The target is the pathogenicity island protein from Aerococcus; the sequence shown may be a single domain of it.

Target sequence: MSNQRLIKNEIANKLKELNHLSFCDIEDIFERFEFDFIKVGTGISFPSNPNVILWTGWNSEATTLLVEVIGEYQLSFKSTEKIVYMVDGKVLPMPLARGFEYPYKTEHWLPTIIVPA
Starting binder, a minibinder of 82 residues: DYYDYYGAFGDDDEGNAAEREKFMQQIREAVANSEDVEAQQWVANKLLEIILKVKNPKIREQIEKLRAFVLGVIEAKLAAMQ

A model of the two together, with the target as the first chain:
């Protein structure tokens, strides 16, 4: 079984257990499976709204894996509050977004979690 | 390009006491100002995970008190919704 399949299975199992995951939770899974996910200077933006940043610092393999998991398990993004990320000490250094669709001219962070659709 | 404000929780470094207290105060204020009970519960659950891993009993006690504060905010919010 490929390492990516094992990681996808673990993400799905954690979602079944917890009903939500943050990007920090997924990074913990990547680390446990020794999966190389880091690329400095990258951003994951909301589709069709490039100035709404969901997360940063992932390479293309990690981002693709997440997109595949979302499609395979019919997951979705849900906005949350900064406090979810503050407790892990991993907040992005940009202004907070009001929502997925707000048309900002500069990058804004929308604290976001992954949930079942 | 994320910024790690709060790397001190899992460490047994007594030299970071002021920074740890500032971080805890920021969490208390942010949780108290939140209207999102699910996010507040998330914070309480993560604090429990940290409590179970922290080895320094003085730091663990501080995090336990922070978690009790968060649970108190949640309880008050839920009571107001009833």
């Amino acid at each position: 079984m490929s390492n990516q399949r094992l990681i996808k299975n673990e993400i799905a199992n954690k979602l079944k257990e917890l009903n939500h995951l943050s990007f920090c939770d997924i990074e913990d899974i990547f680390e446990r499976f020794e999966f190389d996910f880091i690329k400095v200077g990258t951003g994951i933006s909301f589709p069709s709204n490039p100035n709404v940043i969901l997360w940063t610092g992932w390479n293309s393999e990690a981002t693709t894996l997440l997109v595949e998991v979302i499609g395979e398990y019919q997951l979705s993004f849900k906005s949350t509050e900064k406090i979810v990320y503050m407790v892990d000490g991993k907040v992005l250094p940009m202004p907070l977004a009001r929502g997925f669709e707000y048309p900002y001219k500069t990058e804004h962070w929308l604290p976001t979690i992954i949930v079942p659709a | 390009d994320y910024y790690d404000y709060y790397g001190a929780f899992g460490d047994d470094d007594e030299g970071n006491a002021a920074e740890r207290e500032k971080f805890m105060q920021q969490i208390r204020e942010a949780v108290a100002n939140s209207e999102d009970v699910e996010a507040q519960q998330w914070v309480a659950n993560k604090l429990l995970e940290i409590i179970l891993k922290v080895k320094n009993p003085k730091i663990r006690e501080q995090i336990e008190k922070l978690r009790a504060f968060v649970l108190g905010v949640i309880e008050a919010k839920l009571a107001a919704m009833q």

Every structure described here, and every verdict that one design binds better or worse than another, is a computed prediction that no experiment has checked.

The first trial made the mutation I27L in the binder's helix 1. It ranked higher than the starting design and became the current lead. I27 had only brushed M86 and V87 of the target, whereas L27 rested firmly against both. In the nearby loop, binder Y3 gained a backbone-to-backbone hydrogen bond with target G89, and binder Y5 settled against V87 and D88. Leucine has the same size as isoleucine but branches differently, which probably let it fill this greasy spot better.

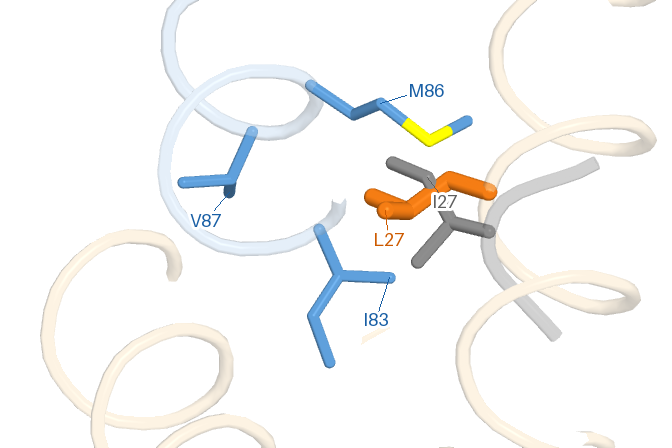
Close-up of I27L beside target residues I83, M86 and V87, with the old side chain in gray, the new one in orange and the target in blue. Each close-up shows one of several predicted models, with close polar atoms joined by dashes; the description keeps to bonds found in a majority of the models.

The next trial combined L27D in helix 1 with A39D in helix 2. Predicted binding was sharply reduced, and the lead stayed as it was. L27 had been lying against target M86 and V87, and A39 against target I83. The model found no reliable placement for the double mutant, so there are no new contacts to compare. A likely reason is that both changes put a negative charge where the target offers oily side chains, though the pair cannot show which did more harm.

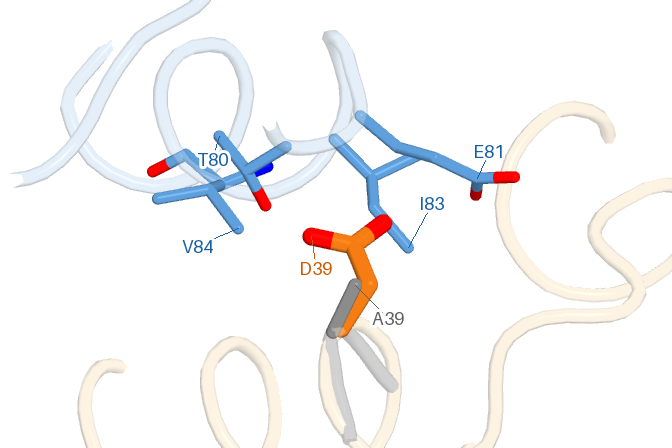
Close-up of A39D, with the variant laid onto the earlier design's pose, near target residues T80, E81, I83 and V84.

V43M changed one residue in the middle of helix 2. The variant ranked far lower and was dropped. V43 had nestled against target I83 and V87, but M43 made only slight contact with V87. Around it, binder L27 lost its hold on V87 and V31 its hold on I83, while the backbone of binder E35 gained a hydrogen bond to target E81. Methionine is longer than valine, and probably did not fit the space that valine filled.

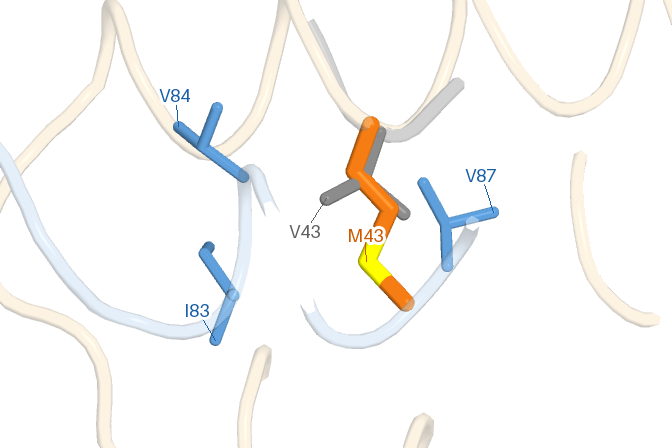
Close-up of V43M near target residues I83, V84 and V87.

Y6D, in the N-terminal loop, was tried together with L27V in helix 1. Computed binding went down steeply, so neither mutation was kept. Y6 had only grazed target D88, and D6 had no lasting contact. V27 kept just a light touch on target M86 and lost V87, and Y5 let go of V87 and D88, although binder F9 moved against V87. Valine is smaller than leucine and may reach too little of the target here, but the two mutations were not separated.

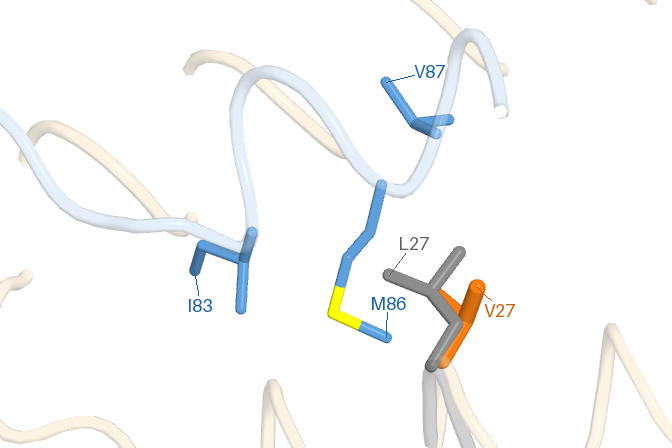
Close-up of L27V near target residues I83, M86 and V87.

The next trial paired D1S, at the very start of the binder, with I50K in helix 2. This design ranked higher and became the current lead, carrying both mutations forward. S1, like D1 before it, made only light contacts, now with target V40 and T56. K50 lay along target V87 and formed a salt bridge with target D88, where I50 had merely skimmed V87. Binder K46 also reached D88, and L27 added contact with I83, while Y3 lost its backbone hydrogen bond with G89 and Y5 its contact with V87. The opposite charges of lysine and aspartate offer a plausible reason, though the trial does not isolate I50K.

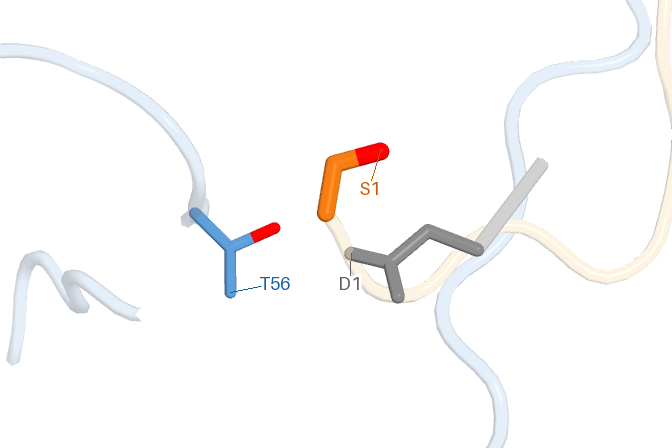
Close-up of D1S, with the old binder laid onto the new pose, near target residue T56.

Y6E placed an acid in the N-terminal loop. Predicted binding was essentially unchanged, and the lead kept its tyrosine. Y6 and E6 alike only skimmed target G89. Binder K46 lost its salt bridge with target D88, yet the ranking hardly moved. With so little contact before or after, this side chain probably matters little.

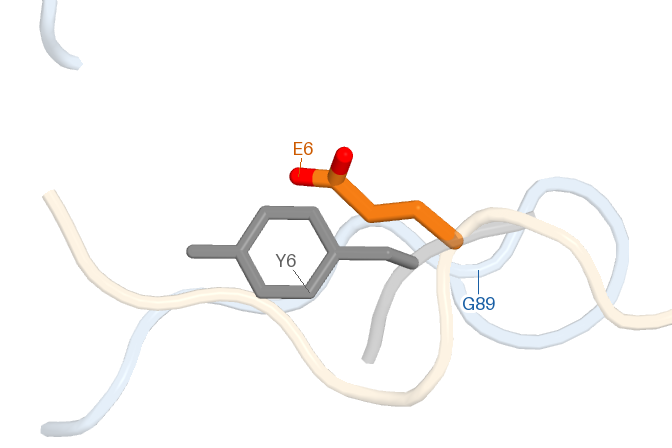
Close-up of Y6E near target residue G89.

F23V shortened a side chain on helix 1. The variant ranked about level with the lead, which was retained. F23 had leaned on target M86, while the smaller V23 had no steady contact with the target. Losing that one contact without a clear penalty suggests that it contributed little.

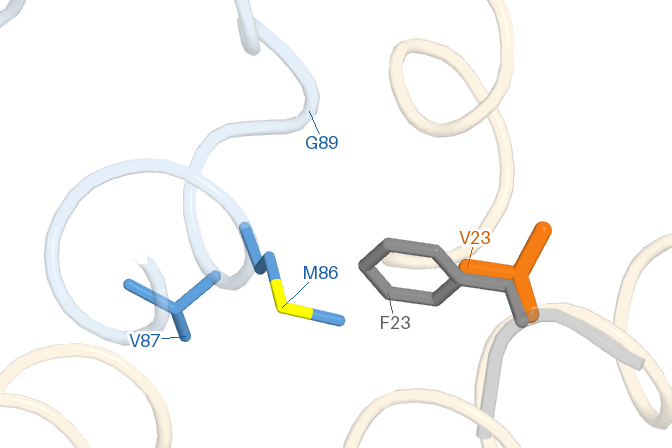
Close-up of F23V near target residues M86, V87 and G89.

D4E, in the N-terminal loop, lengthened an acidic side chain. It left predicted binding about where it was and was not carried forward. D4 had grazed target V91, and E4 grazed G89 and K90 instead. The negative charge was kept and the contacts were slight both times, which fits the small effect.

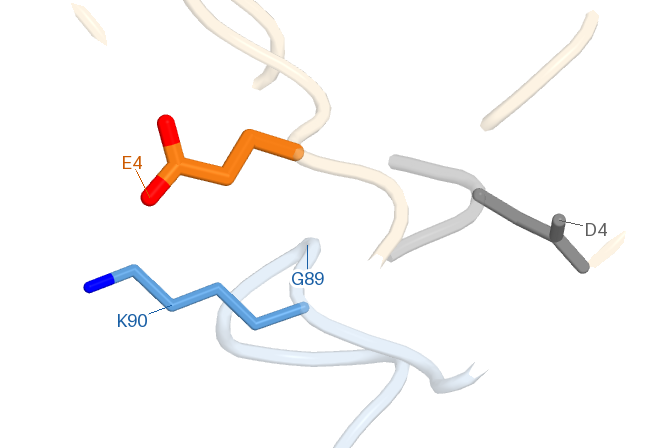
Close-up of D4E, with the old binder laid onto the new pose, near target residues G89 and K90.

Y2D and S34G, both in loops, were tried together. The pair ranked about the same as the lead, which stayed in place. Y2 had rested on target L92, whereas D2 made only faint contacts across several loop and strand residues. G34 lost the hydrogen bond that S34 had made to target E81, but the backbones of binder E35 and D36 each formed one to E81. Those new bonds may have made up for the lost one.

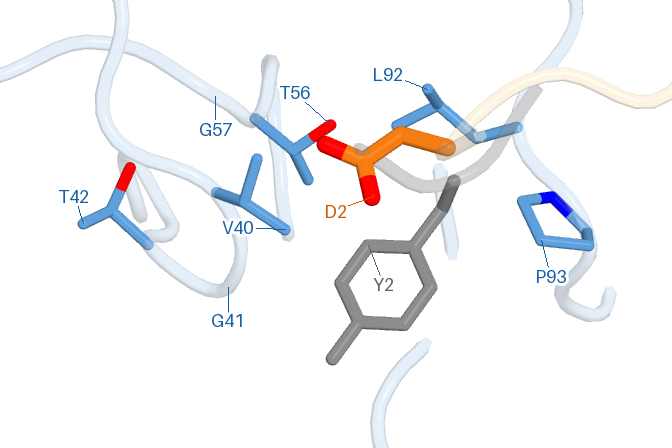
Close-up of Y2D near target residues V40, G41, T42, T56, G57, L92 and P93.

Y2A removed the aromatic ring at the same loop position. Computed binding again showed no clear change, and Y2 remained in the lead. The contact with target L92 was gone, leaving A2 a faint touch on P93, while binder Y3 gained a hydrogen bond to target E27. The ring at position 2 seems to add little.

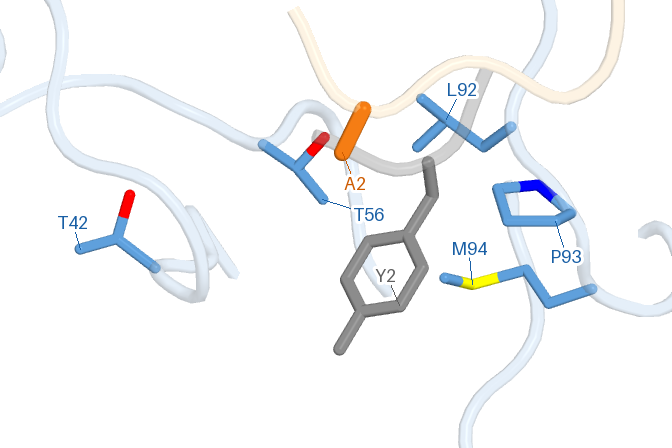
Close-up of Y2A near target residues T42, T56, L92, P93 and M94.

F23L in helix 1 was combined with E35Y in the loop that follows it. The variant ranked level with the lead and was set aside. L23 lost the contact that F23 had with target M86, and residue 35 only skimmed target E81 in either form. As with valine, position 23 appeared to tolerate a smaller side chain.

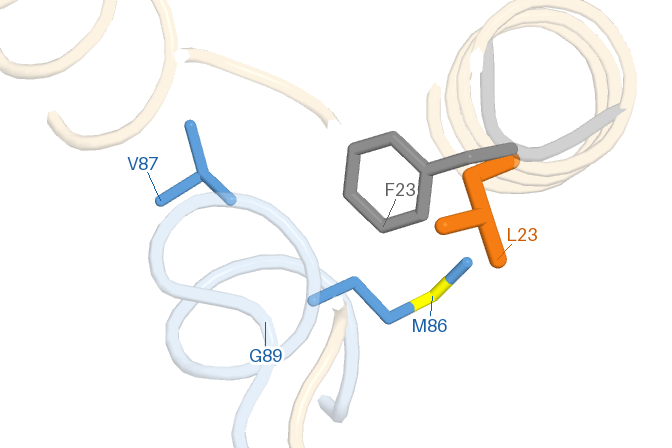
Close-up of F23L near target residues M86, V87 and G89.

D4Y and S34F put aromatic rings into two binder loops. Predicted binding was sharply reduced, and the lead stood. The whole binder shifted on the target. Y4 made only light contacts, F34 gave up the hydrogen bond to target E81 and pressed on I83, and Y3 moved onto G43, T56 and M94. Binder L27, A30 and V31 lost contacts with V87, M86 and I83 respectively. One or both bulky rings may have forced the shift, but the trial cannot say which.

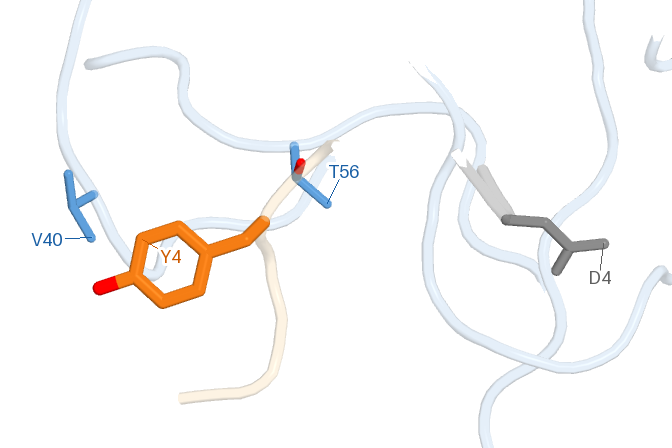
Close-up of D4Y, with the old binder laid onto the new pose, near target residues V40 and T56.

Four mutations came next: F23Y, Q26L and L27I in helix 1, and W42R in helix 2. The combination ranked lower, so the lead was unchanged. Y23 kept its contact with target M86 and added a side-chain hydrogen bond to that residue's backbone, while position 26 still only grazed M86. I27 no longer reached I83. R42 held on to target H20 and V84 but lost L21, S22 and I113, and binder K50 exchanged its salt bridge with D88 for a hydrogen bond to the backbone of V87. A charged arginine may suit the partly greasy patch around position 42 poorly, but no single mutation can be blamed.

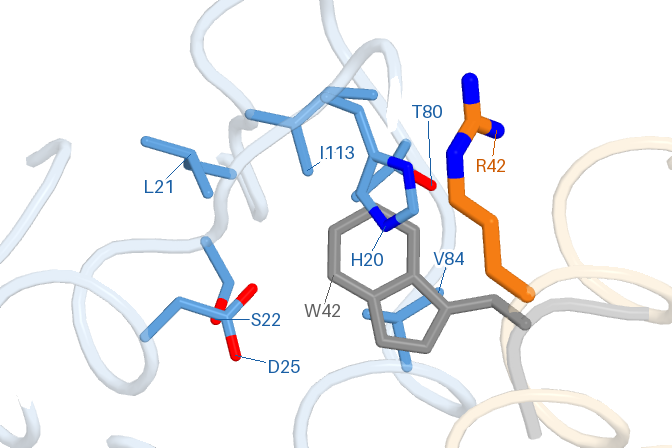
Close-up of W42R near target residues H20, L21, S22, D25, T80, V84 and I113.

Y2I and Y3I replaced two neighboring loop tyrosines. The outcome was about the same as for the lead, which kept both tyrosines. Y2 had rested on target L92 and Y3 on W55 and K90; the isoleucines made only light contacts, I2 with T56, L92 and P93, and I3 with K90, V91 and P93. Neither aromatic side chain appears essential here.

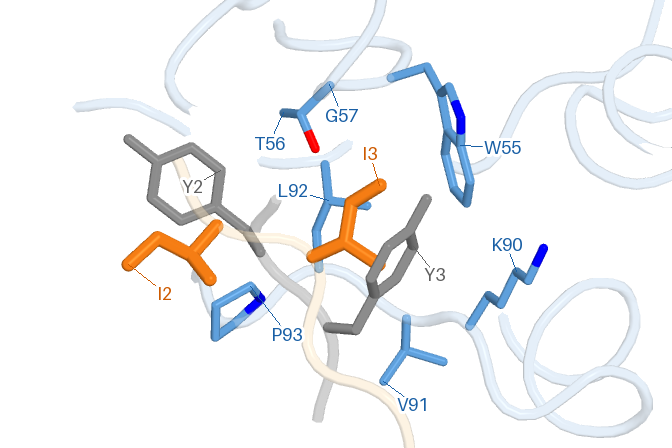
Close-up of Y3I and Y2I near target residues W55, T56, G57, K90, V91, L92 and P93.

A39R enlarged and charged a small residue on helix 2. It ranked far lower and was rejected. A39 had sat against target I83, whereas R39 formed a salt bridge with target E81. Meanwhile S34 lost its hydrogen bond to E81, L27 its contact with V87 and A30 its contact with M86, despite new contacts from binder Y3, F23 and W42. Arginine is probably too large for this spot, and its salt bridge did not compensate.

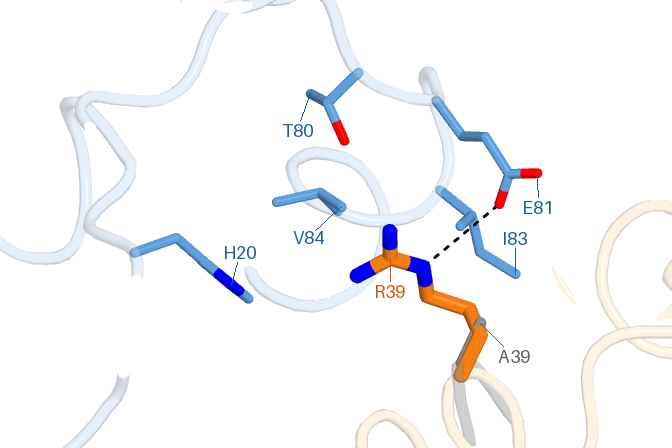
Close-up of A39R, with the old binder laid onto the new pose, near target residues H20, T80, E81, I83 and V84.

Y5F and D36Q in loops were joined with K46I and L47Y in helix 2. Predicted binding fell heavily, and the lead was kept. In the lead, Y5 touched target G89, D36 sat near the like-charged E81, K46 formed salt bridges with D25 and D88, and L47 lay against V87. The variant had no trustworthy pose to compare. Losing the lysine's positive charge is a plausible factor, but the four mutations were not separated.

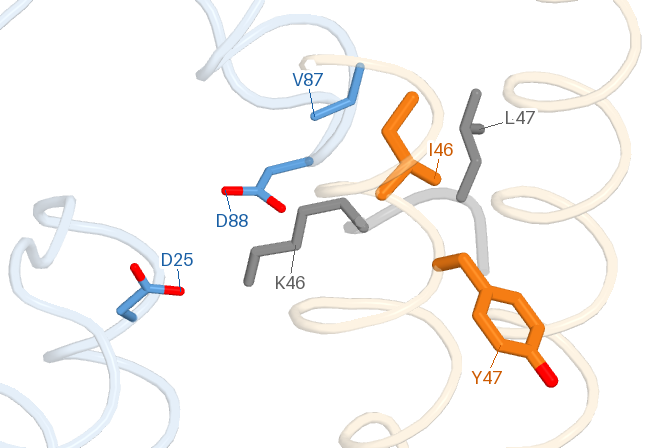
Close-up of K46I and L47Y near target residues D25, V87 and D88.

Another set of four joined Y3K and S34Y in loops with Q40W and W42F in helix 2. It ranked far lower and was discarded. K3 formed a salt bridge with target E27, Y34 rested on E81 in place of the serine's hydrogen bond, and W40 pressed on I83. F42 touched the same target residues as W42 had. However, L27 lost M86 and V87, and A30 lost M86. The added bulk at positions 34 and 40 may have disturbed helix 1, though that remains a guess.

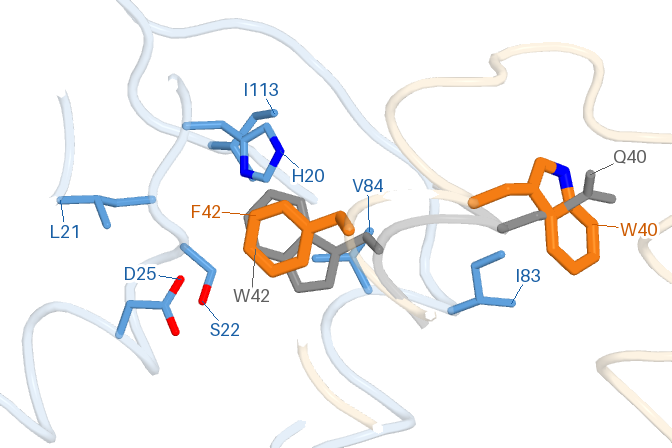
Close-up of W42F and Q40W near target residues H20, L21, S22, D25, I83, V84 and I113.

The next trial combined D4N in the loop, F23H in helix 1, and W42I and E49R in helix 2. It ranked higher, and all four mutations entered the current lead. N4 still made only slight contacts, and H23 lost F23's contact with target M86. I42 kept H20 and V84 but gave up L21, S22 and I113. R49 formed a salt bridge with target D25, where E49 had no steady contact, and K46 gained a hydrogen bond to S22. Replacing a negative charge with a positive one near D25 may have helped, but the gain belongs to the set.

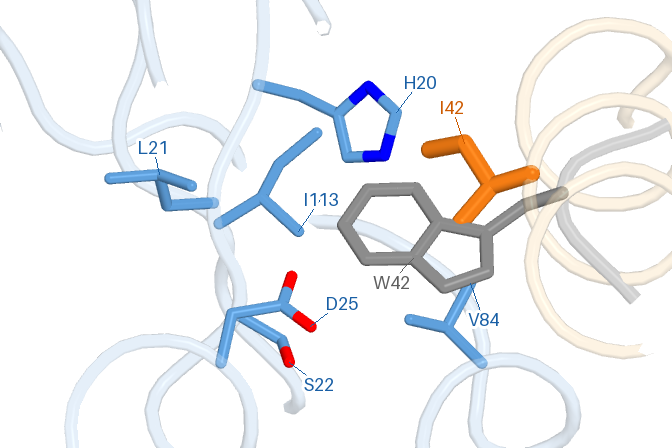
Close-up of W42I near target residues H20, L21, S22, D25, V84 and I113.

L27H and A30F in helix 1 were tried with D36S in a loop and K46Y in helix 2. Computed binding went down sharply, and the lead was left intact. L27 had held target I83 and V87, A30 had held M86, D36 had sat by E81, and K46 had bonded to S22, D25 and D88. No dependable pose emerged for the variant. Tyrosine cannot supply lysine's positive charge, which may be part of the reason, but the mutations cannot be told apart.

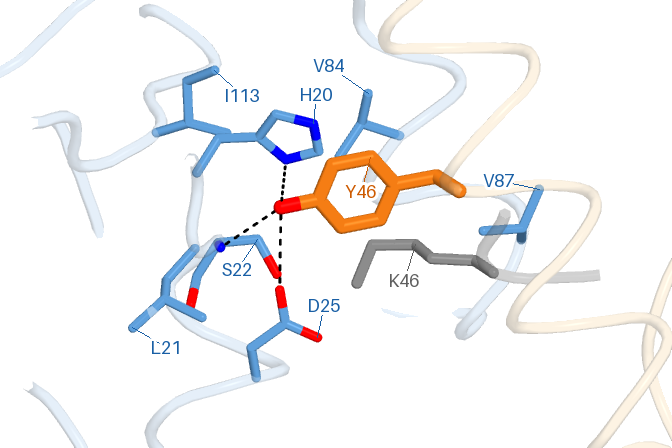
Close-up of K46Y near target residues H20, L21, S22, D25, V84, V87 and I113.

The best design overall therefore carries I27L, D1S, I50K, D4N, F23H, W42I and E49R, and it ranks far higher than the starting design.

Best design: SYYNYYGAFGDDDEGNAAEREKHMQQLREAVANSEDVEAQQIVANKLLRKILKVKNPKIREQIEKLRAFVLGVIEAKLAAMQ

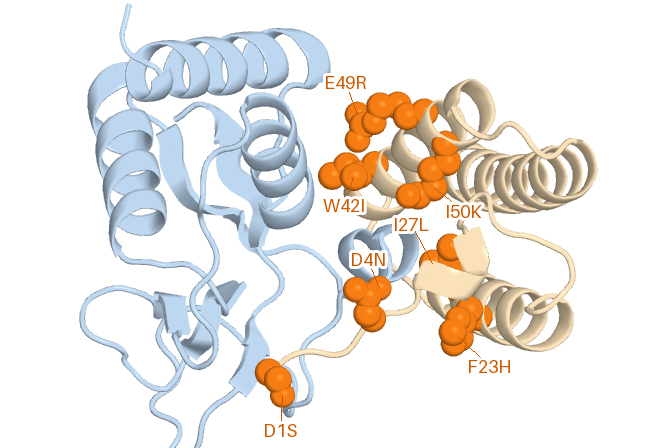
The whole final complex, with the target in pale blue, the binder in pale orange and the side chains that differ from the start shown as orange spheres.

The predictions favor a binder that meets this target with two kinds of surface. Against target I83, M86 and V87, they favor compact, greasy side chains: leucine at position 27, valine at 43 and alanine at 39. The single mutations I27L, V43M and A39R support these choices most directly. Along helix 2, they favor positive charge facing target D25 and D88, from K46, R49 and K50, although every mutation at those positions was tested in company. Position 42 did not need its tryptophan, since isoleucine belonged to a set that ranked higher.

The loop positions 2 and 6 and helix position 23 looked forgiving, as several replacements there changed little. What the predictions advise against is charge or extra bulk at position 39 and a longer side chain at 43. More tentatively, they also disfavor losing the lysine at 46 or placing a large aromatic ring at 34, since those changes appeared only in combinations that ranked far lower.